# Tuning a nanobody against arsenate reductase

The target is arsenate reductase from Gammaproteobacteria.

Target sequence: METMRVLFLCTGNACRSQMAEGWARELAGDIIKIKSAGIEAHGQNTHAINVMNEVGIDISQQESIRINAEMLEWTDLLVTLCDNAEEQCPVISPHTMKLHLPLADPAKFRGTEEEVLAEFQEAREKVRQRVEYVIEQITASVKK

Starting nanobody, numbered sequentially rather than by an antibody scheme: EVQLVESGGGLVQAGGSLRLSCVASGITSGLLMMAWYRQPPGNERDWVATIFGDFTNYADSVKGRFTVSRDNAKNTLYLQMNSLEPEDTATYYCWDRIRDIWGQGTLVTVSS

Folding the sequences together gives this model.
Amino acid sequence: METMRVLFLCTGNACRSQMAEGWARELAGDIIKIKSAGIEAHGQNTHAINVMNEVGIDISQQESIRINAEMLEWTDLLVTLCDNAEEQCPVISPHTMKLHLPLADPAKFRGTEEEVLAEFQEAREKVRQRVEYVIEQITASVKK
Amino acid sequence: EVQLVESGGGLVQAGGSLRLSCVASGITSGLLMMAWYRQPPGNERDWVATIFGDFTNYADSVKGRFTVSRDNAKNTLYLQMNSLEPEDTATYYCWDRIRDIWGQGTLVTVSS
Repeated sequence: METMRVLFLCTGNACRSQMAEGWARELAGDIIKIKSAGIEAHGQNTHAINVMNEVGIDISQQESIRINAEMLEWTDLLVTLCDNAEEQCPVISPHTMKLHLPLADPAKFRGTEEEVLAEFQEAREKVRQRVEYVIEQITASVKK
Repeated sequence: EVQLVESGGGLVQAGGSLRLSCVASGITSGLLMMAWYRQPPGNERDWVATIFGDFTNYADSVKGRFTVSRDNAKNTLYLQMNSLEPEDTATYYCWDRIRDIWGQGTLVTVSS
């Protein structure tokens, strides 16, 4: 079975794209191939790992990777999760589809420990919604 | 065995319209990401348009004049070509990007 290859891209590959990879594996890992990357590689954010664990998804084994030409060549569908990733993404082939689904970086939020946790929990759900949207586009294309 | 068969090509005067079809056979899981390419006489194959779900992308040279669409029930991809120009003369191919399968092509000739 031919499988669409999806790459989630954000600035650091620490929070948003890591959570997106986790959600995508949970919700559609049987029908798509998934990678995540950043414009830079910042390592995984502990809050992102923790909030994903709260919903039963272990992302701790995922790698934080800087995007490269080999990954772009691999990609059928590139999903950017922030404006910086959209602006700084290397040139892709014209037949590779790009979707821009931005959300705020939860790691930039400042507040109490409880407020930071809530910010990451909210980001987790916003990432889920974006991943669900991508999956809907893929499944609508194959069903009928 | 997945096969793509284009049809609908022919001779048309400048300013006219044509609709190309690409019928996929031998598939069990619909069409995911499909593209149209064209090869002008004596030239390389050029990308024309890509479709994935509700999303489409077009080469600048055809934007506003060509429309790609699909009928998932019939496993058929379409290219509606309006306001045709002699420079649009080419053999048009459909391509299944995911399976890396090409059709045989259909010739479009736009006369001045």

Every structure and every verdict on binding here comes from computation, not from experiment.

## Step 1: Position 30

Leucine in place of Gly30, in the binder's CDR1, is expected to make little difference. The glycine only grazes target Val142, whereas leucine lies along the target's C-terminal stretch from Ser141 to Lys144. Meanwhile, binder Arg99 loses its salt bridge to target Glu2. The gain and the loss may cancel, or contact with a chain end may simply be worth little. The starting design remains the parent sequence.

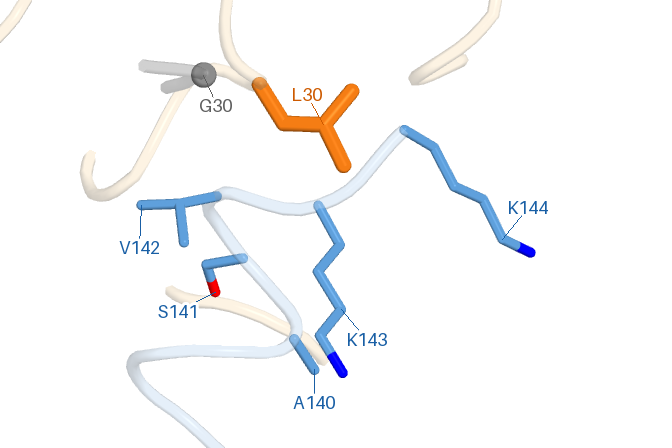
Leucine in place of Gly30 beside target Ala140 to Lys144, with the old residue in gray, the new one in orange and the target's residues in blue. These views use one predicted model apiece and draw its polar contacts as dashes; the description keeps to bonds found in a majority of the models.

## Step 2: Positions 29, 50, 54 and 98

Threonine in place of Ser29, valine in place of Thr50, and tyrosine in place of both Asp54 and Ile98 are together expected to hurt. In the parent sequence, Ser29 brushes target Val142, Thr50 rests on target Met97, and the Asp54 backbone hydrogen bonds to target Gln137. Binder Ile98 fits against target Glu2, Met4 and Asp76, where a tyrosine ring could be too bulky. The variant cannot be placed reliably on the target, however, so no single replacement can be blamed, and none is kept.

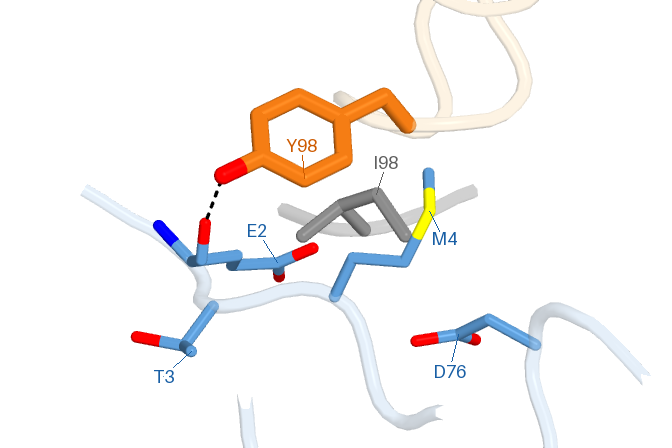
Tyrosine in place of Ile98, with target Glu2, Thr3, Met4 and Asp76.

## Step 3: Position 50

Isoleucine in place of Thr50, in CDR2, is expected to help. Threonine contacts target Met97, and the larger, nonpolar isoleucine holds that contact while also reaching target His95. Binder Arg97 gains a hydrogen bond to the backbone of that histidine, although binder Tyr37 loses its own bond to the residue and binder Asn72 leaves target Lys144. The benefit plausibly comes from this rearranged fit around the histidine. The variant becomes the parent sequence.

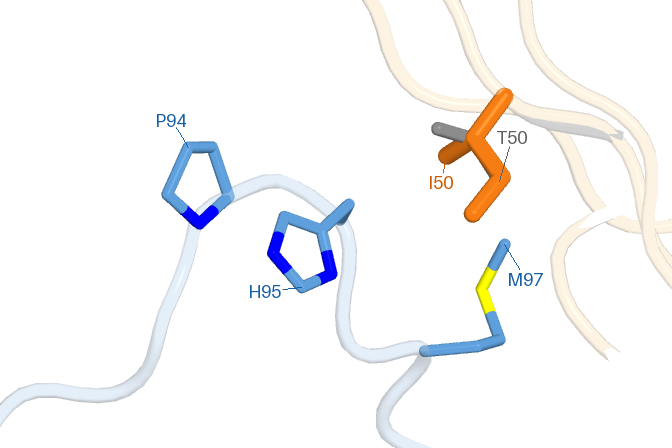
Isoleucine in place of Thr50, with target Pro94, His95 and Met97.

## Step 4: Positions 32, 52, 54 and 97

This step combines valine in place of Leu32, leucine in place of Phe52, isoleucine in place of Asp54 and tryptophan in place of Arg97, and it is expected to hurt badly. No dependable model of the complex emerges, so we can only ask what the old residues provide.

Binder Phe52 sits among target Met4, Leu77, Met97, Gln137 and Ile138, a largely hydrophobic patch, with binder Leu32 alongside on target Ile138 and Val142. Binder Arg97 forms a salt bridge with target Asp76 and hydrogen bonds to target Thr75 and His95. Shrinking the hydrophobic side chains and removing the charge could each be costly, but their effects cannot be separated here. The parent sequence stands.

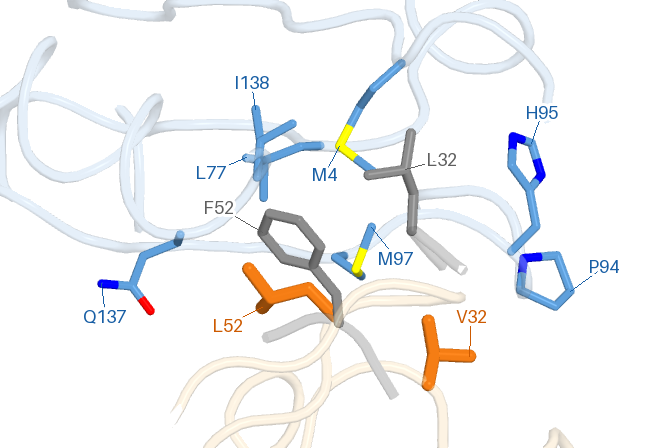
Leucine in place of Phe52 and valine in place of Leu32, with target residues including Met4, Leu77, Met97 and Ile138.

## Step 5: Position 55

Putting asparagine in place of Phe55, in CDR2, is expected to help. The phenyl ring lies across target Met97, Leu99, Tyr133 and Gln137, where a strand meets a helix. Asparagine still touches Leu99 and now hydrogen bonds to Tyr133 and Gln137, which suggests that this edge of the site prefers a partner for its polar groups over more hydrophobic bulk.

Contacts around target His95 change too: the binder's framework residues Tyr37 and Trp47 engage it, while binder Ile50 lets go. Asn55 is carried forward.

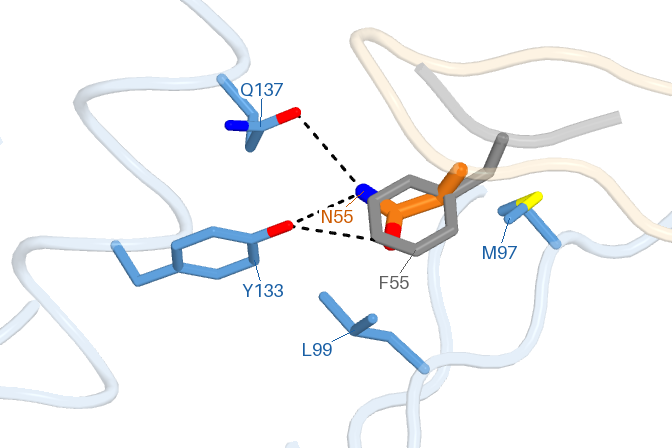
Asparagine in place of Phe55, with target Met97, Leu99, Tyr133 and Gln137.

## Step 6: Position 57

Glutamine in place of Asn57 is expected to help. The asparagine, also in CDR2, leans on target Met97 and hydrogen bonds to the backbone of target Lys98. Glutamine keeps both interactions and adds a bond to the backbone of target Thr96. Its extra methylene probably lets the amide reach the main chain on either side of the methionine. Elsewhere, binder Asn72 gains a hydrogen bond to the backbone of target Ala140, and binder Arg97 is no longer near the like charge of target Arg5, though it packs less against target Asp76. Gln57 joins the parent sequence.

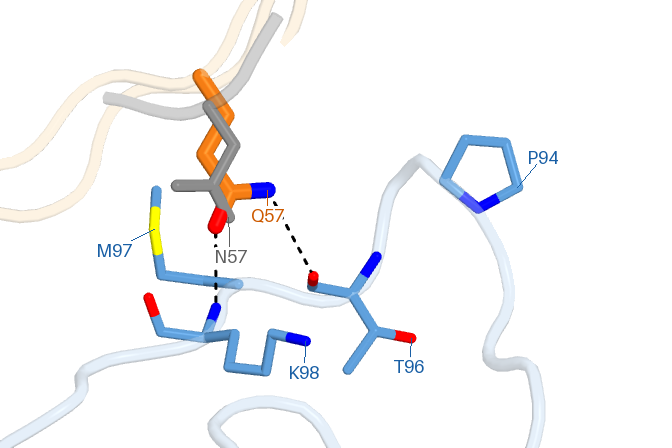
Glutamine in place of Asn57, with target Pro94, Thr96, Met97 and Lys98.

## Step 7: Positions 32, 33, 52 and 56

Methionine in place of Leu32, asparagine in place of Met33, leucine in place of Phe52 and tryptophan in place of Thr56 are expected, as a set, to hurt a great deal. Binder Leu32, Met33 and Phe52 normally share the hydrophobic surface around target Met4, Met97 and Ile138, while binder Thr56 hardly reaches that surface. A polar residue at 33 and a smaller one at 52 could break up this cluster, but the variant has no trustworthy placement in which to check. All four replacements are dropped.

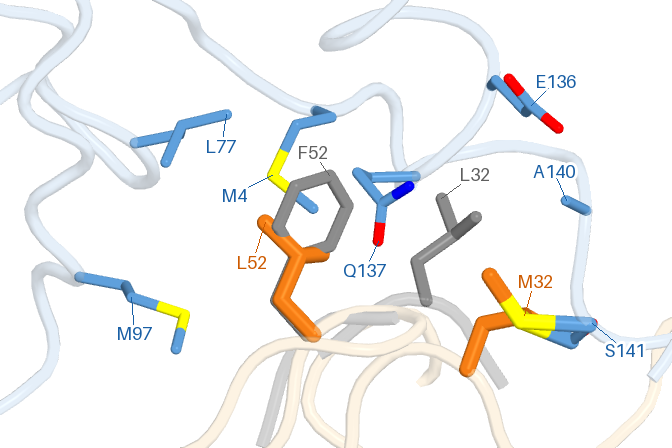
Leucine in place of Phe52 and methionine in place of Leu32, with target residues including Met4, Leu77, Met97 and Gln137.

## Step 8: Position 52

On its own, tryptophan in place of Phe52 is expected to hurt severely. The indole still meets target Leu77, Met97 and Gln137 and extends to Leu99, but it gives up the phenylalanine's contacts with target Met4 and Ile138. Its neighbors adjust: binder Met33 trades target Asp76 for Ile138, and binder Asn55 comes off target Met97. The larger ring seems unable to sit where phenylalanine does, and the new contacts evidently do not compensate. Phe52 stays.

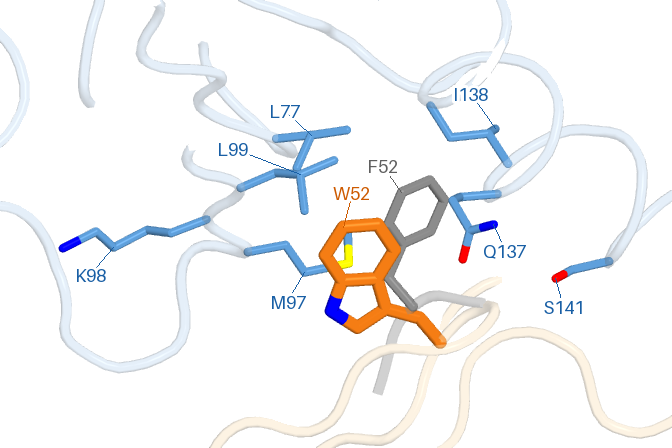
Tryptophan in place of Phe52, with target residues including Leu77, Met97, Leu99 and Gln137.

## Step 9: Position 52

Tyrosine in place of Phe52 is expected to hurt badly. Only a hydroxyl is added, yet the binder no longer finds a convincing position on the target. A likely reading is that the space between target Met4, Leu77, Met97 and Ile138 offers neither room nor a hydrogen-bond partner for that group. Together with the tryptophan result, this argues that being aromatic is not enough here. The parent sequence is unchanged.

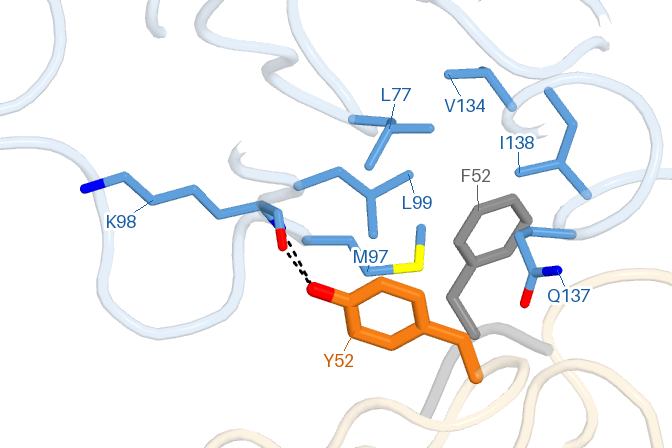
Tyrosine in place of Phe52, with target residues including Leu77, Met97, Val134 and Ile138.

## Step 10: Position 55

With valine in place of Asn55, the change is expected to hurt. Valine touches target Met97, Leu99, Tyr133 and Gln137, much as the original phenylalanine does, but it cannot make the amide's hydrogen bonds to the last two. Binder Arg97 also loses a hydrogen bond to target His95, while new ones appear near the target's C terminus. Asparagine has now outperformed both a large and a small nonpolar residue, which points to polarity as its advantage, and it is retained.

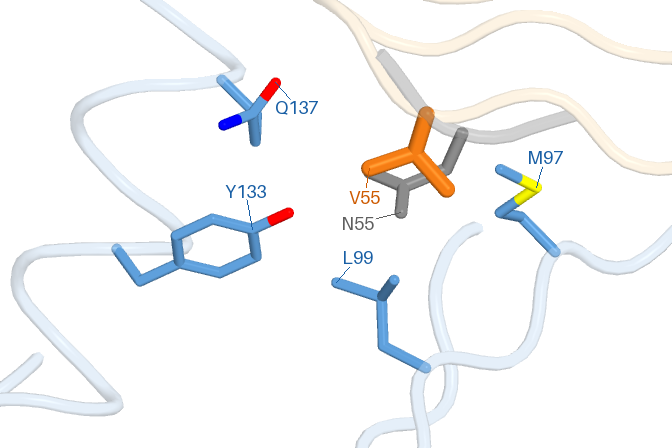
Valine in place of Asn55, with target Met97, Leu99, Tyr133 and Gln137.

## Step 11: Position 97

In CDR3, phenylalanine in place of Arg97 is expected to hurt greatly. The arginine pairs with target Asp76, hydrogen bonds to the backbone of target Thr75, and both lies against and bonds to target His95. A phenyl ring might supply some packing, but it has no charge and no donors. The variant's binding mode is too uncertain to inspect, so loss of this polar network is the inferred cause. Arg97 remains in the parent sequence.

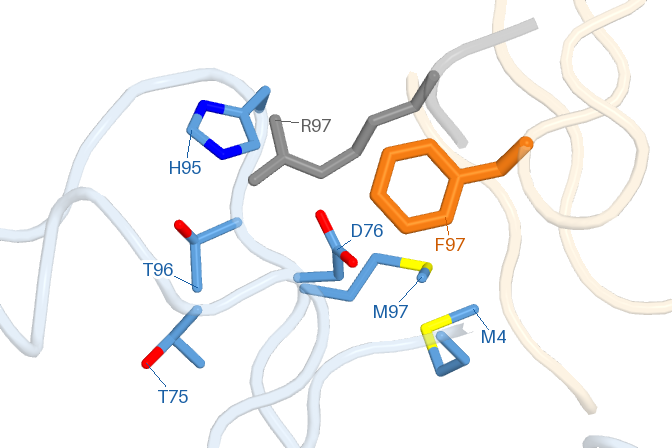
Phenylalanine in place of Arg97, with target residues including Thr75, Asp76 and His95.

## Step 12: Positions 32, 52, 54 and 55

Aspartate in place of Leu32, tryptophan in place of Phe52, proline in place of Asp54 and aspartate in place of Asn55 are jointly expected to hurt severely. The complex cannot be modelled with confidence. The tryptophan is already damaging alone, and the rest may add to that. Binder position 32 would bring a charge to target Met4, Ile138 and Val142, while the replacements at 54 and 55 could disturb hydrogen bonding to target Gln137 and Tyr133. Nothing is carried forward.

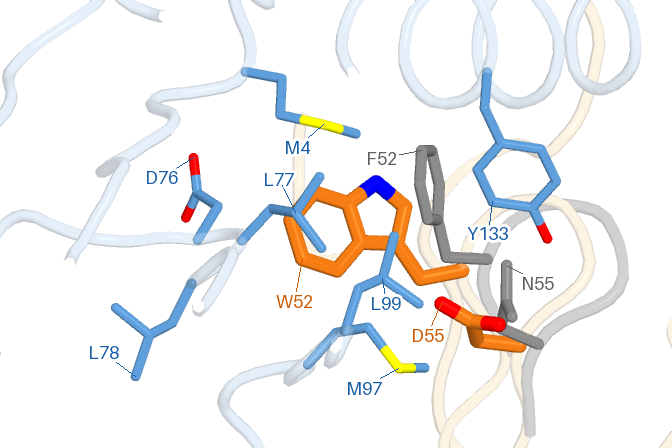
Tryptophan in place of Phe52 and aspartate in place of Asn55, laid onto the parent's pose, with target residues including Met4, Leu77, Met97 and Tyr133.

## Step 13: Position 29

Glutamate in place of Ser29 is expected neither to help nor to hurt. In the current parent sequence, this CDR1 serine hydrogen bonds to target Glu2. Glutamate exchanges that bond for a close approach of like charges, and binder Tyr37 loses its packing against target His95. These contacts look unfavorable and do not explain the neutral result, though the target's N-terminal loop may be mobile enough to adapt. Ser29 is kept.

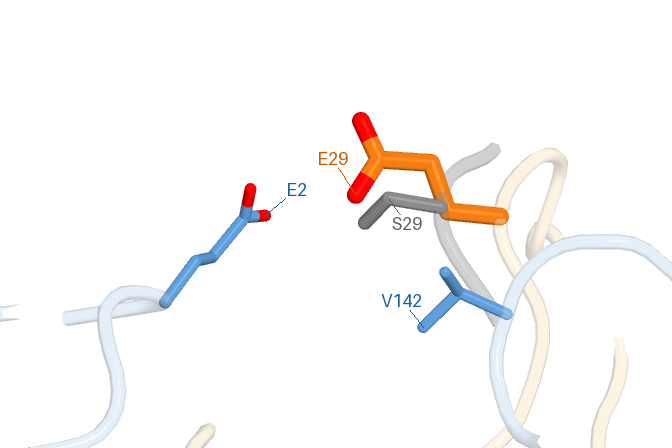
Glutamate in place of Ser29, with target Glu2 and Val142.

## Step 14: Position 50

Threonine in place of Ile50, a return to the starting residue, is expected to leave binding about the same. Either side chain rests on target Met97. Binder Arg97 regains its packing against target Asp76 but also comes near target Arg5 again. Isoleucine's contact with target His95 disappears in step 5, which may be why its earlier advantage is gone. The parent sequence keeps Ile50.

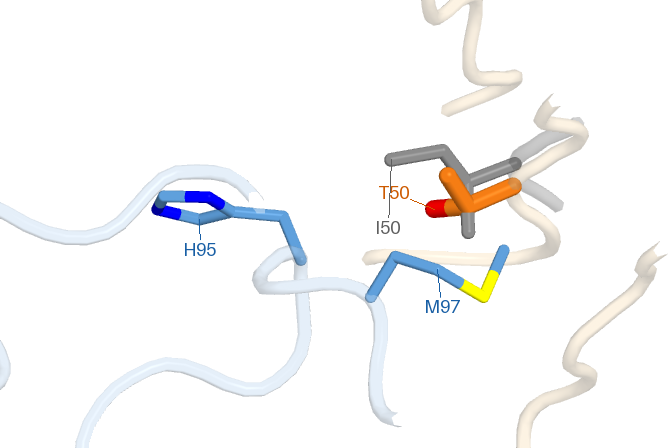
Threonine in place of Ile50, with target His95 and Met97.

## Step 15: Position 98

Serine in place of Ile98 is expected to hurt. This CDR3 isoleucine covers target Glu2, Met4 and Asp76, whereas serine makes only glancing contact with target Met1. The whole binder shifts: its Phe52 leaves target Met4, its Met33 moves from target Asp76 to Ile138, and its Leu32 picks up target Thr139 and Ala140. Isoleucine's nonpolar bulk therefore appears to help hold the interface in register. The replacement is not kept.

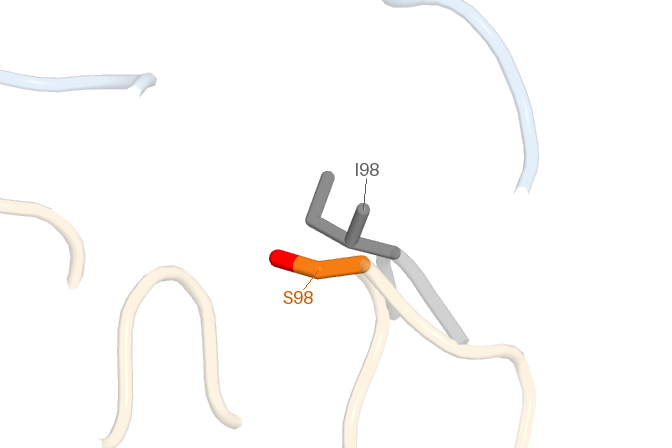
Serine in place of Ile98, with the old binder laid onto the new pose.

## Step 16: Positions 31, 32, 50 and 54

Glutamate in place of Leu31, isoleucine in place of Leu32, threonine in place of Ile50 and glutamate in place of Asp54 are together expected to help. Binder Glu54 preserves the aspartate's packing and backbone hydrogen bond with target Gln137, and its longer side chain also touches and hydrogen bonds to target Tyr133. Binder position 31 only skims target Ser141 before and after, and position 50 stays on target Met97.

Some packing is lost. Binder Ile32 holds target Ile138 but not Met4 or Val142, and binder Met33 releases target Met4 and Asp76. The new bond to target Tyr133 is an attractive explanation for the net gain, but no variant isolates it. All four replacements are carried forward.

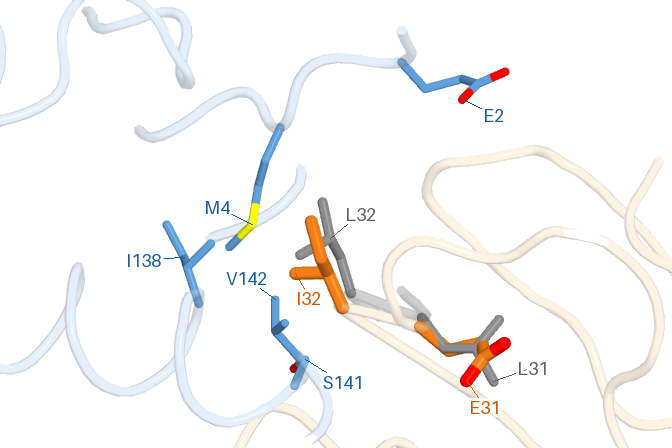
Isoleucine in place of Leu32 and glutamate in place of Leu31, with target Glu2, Met4, Ile138, Ser141 and Val142.

## The resulting design

The design from step 16 is the best overall and is predicted to bind far better than the starting nanobody. It carries Glu31, Ile32, Glu54, Asn55 and Gln57, with position 50 back at threonine.

Final sequence: EVQLVESGGGLVQAGGSLRLSCVASGITSGEIMMAWYRQPPGNERDWVATIFGENTQYADSVKGRFTVSRDNAKNTLYLQMNSLEPEDTATYYCWDRIRDIWGQGTLVTVSS

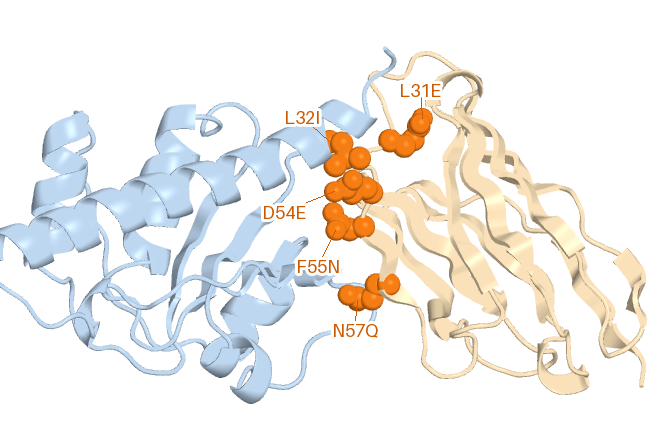
The whole final complex, with the target in pale blue, the binder in pale orange and the side chains that differ from the start as orange spheres.

## What this target wants from a binder

The predictions favor a closely fitted hydrophobic center, with phenylalanine at binder position 52 among target Met4, Leu77, Met97, Leu99 and Ile138. In CDR3, they favor arginine at 97 to engage target Asp76, Thr75 and His95, and a substantial nonpolar residue such as isoleucine at 98 against the target's N terminus.

Around that center, they favor polar side chains of suitable reach: asparagine at 55 for target Tyr133, glutamine at 57 for the backbone of target Thr96 and Lys98, and possibly glutamate at 54. Binder positions 29 to 31 appear tolerant, and position 50 accepts threonine or isoleucine once Asn55 and Gln57 are present.

The changes predicted to weaken binding, and so the ones to avoid, are a larger or hydroxylated ring at 52, a nonpolar residue at 55, an aromatic ring in place of Arg97 and a small polar residue at 98.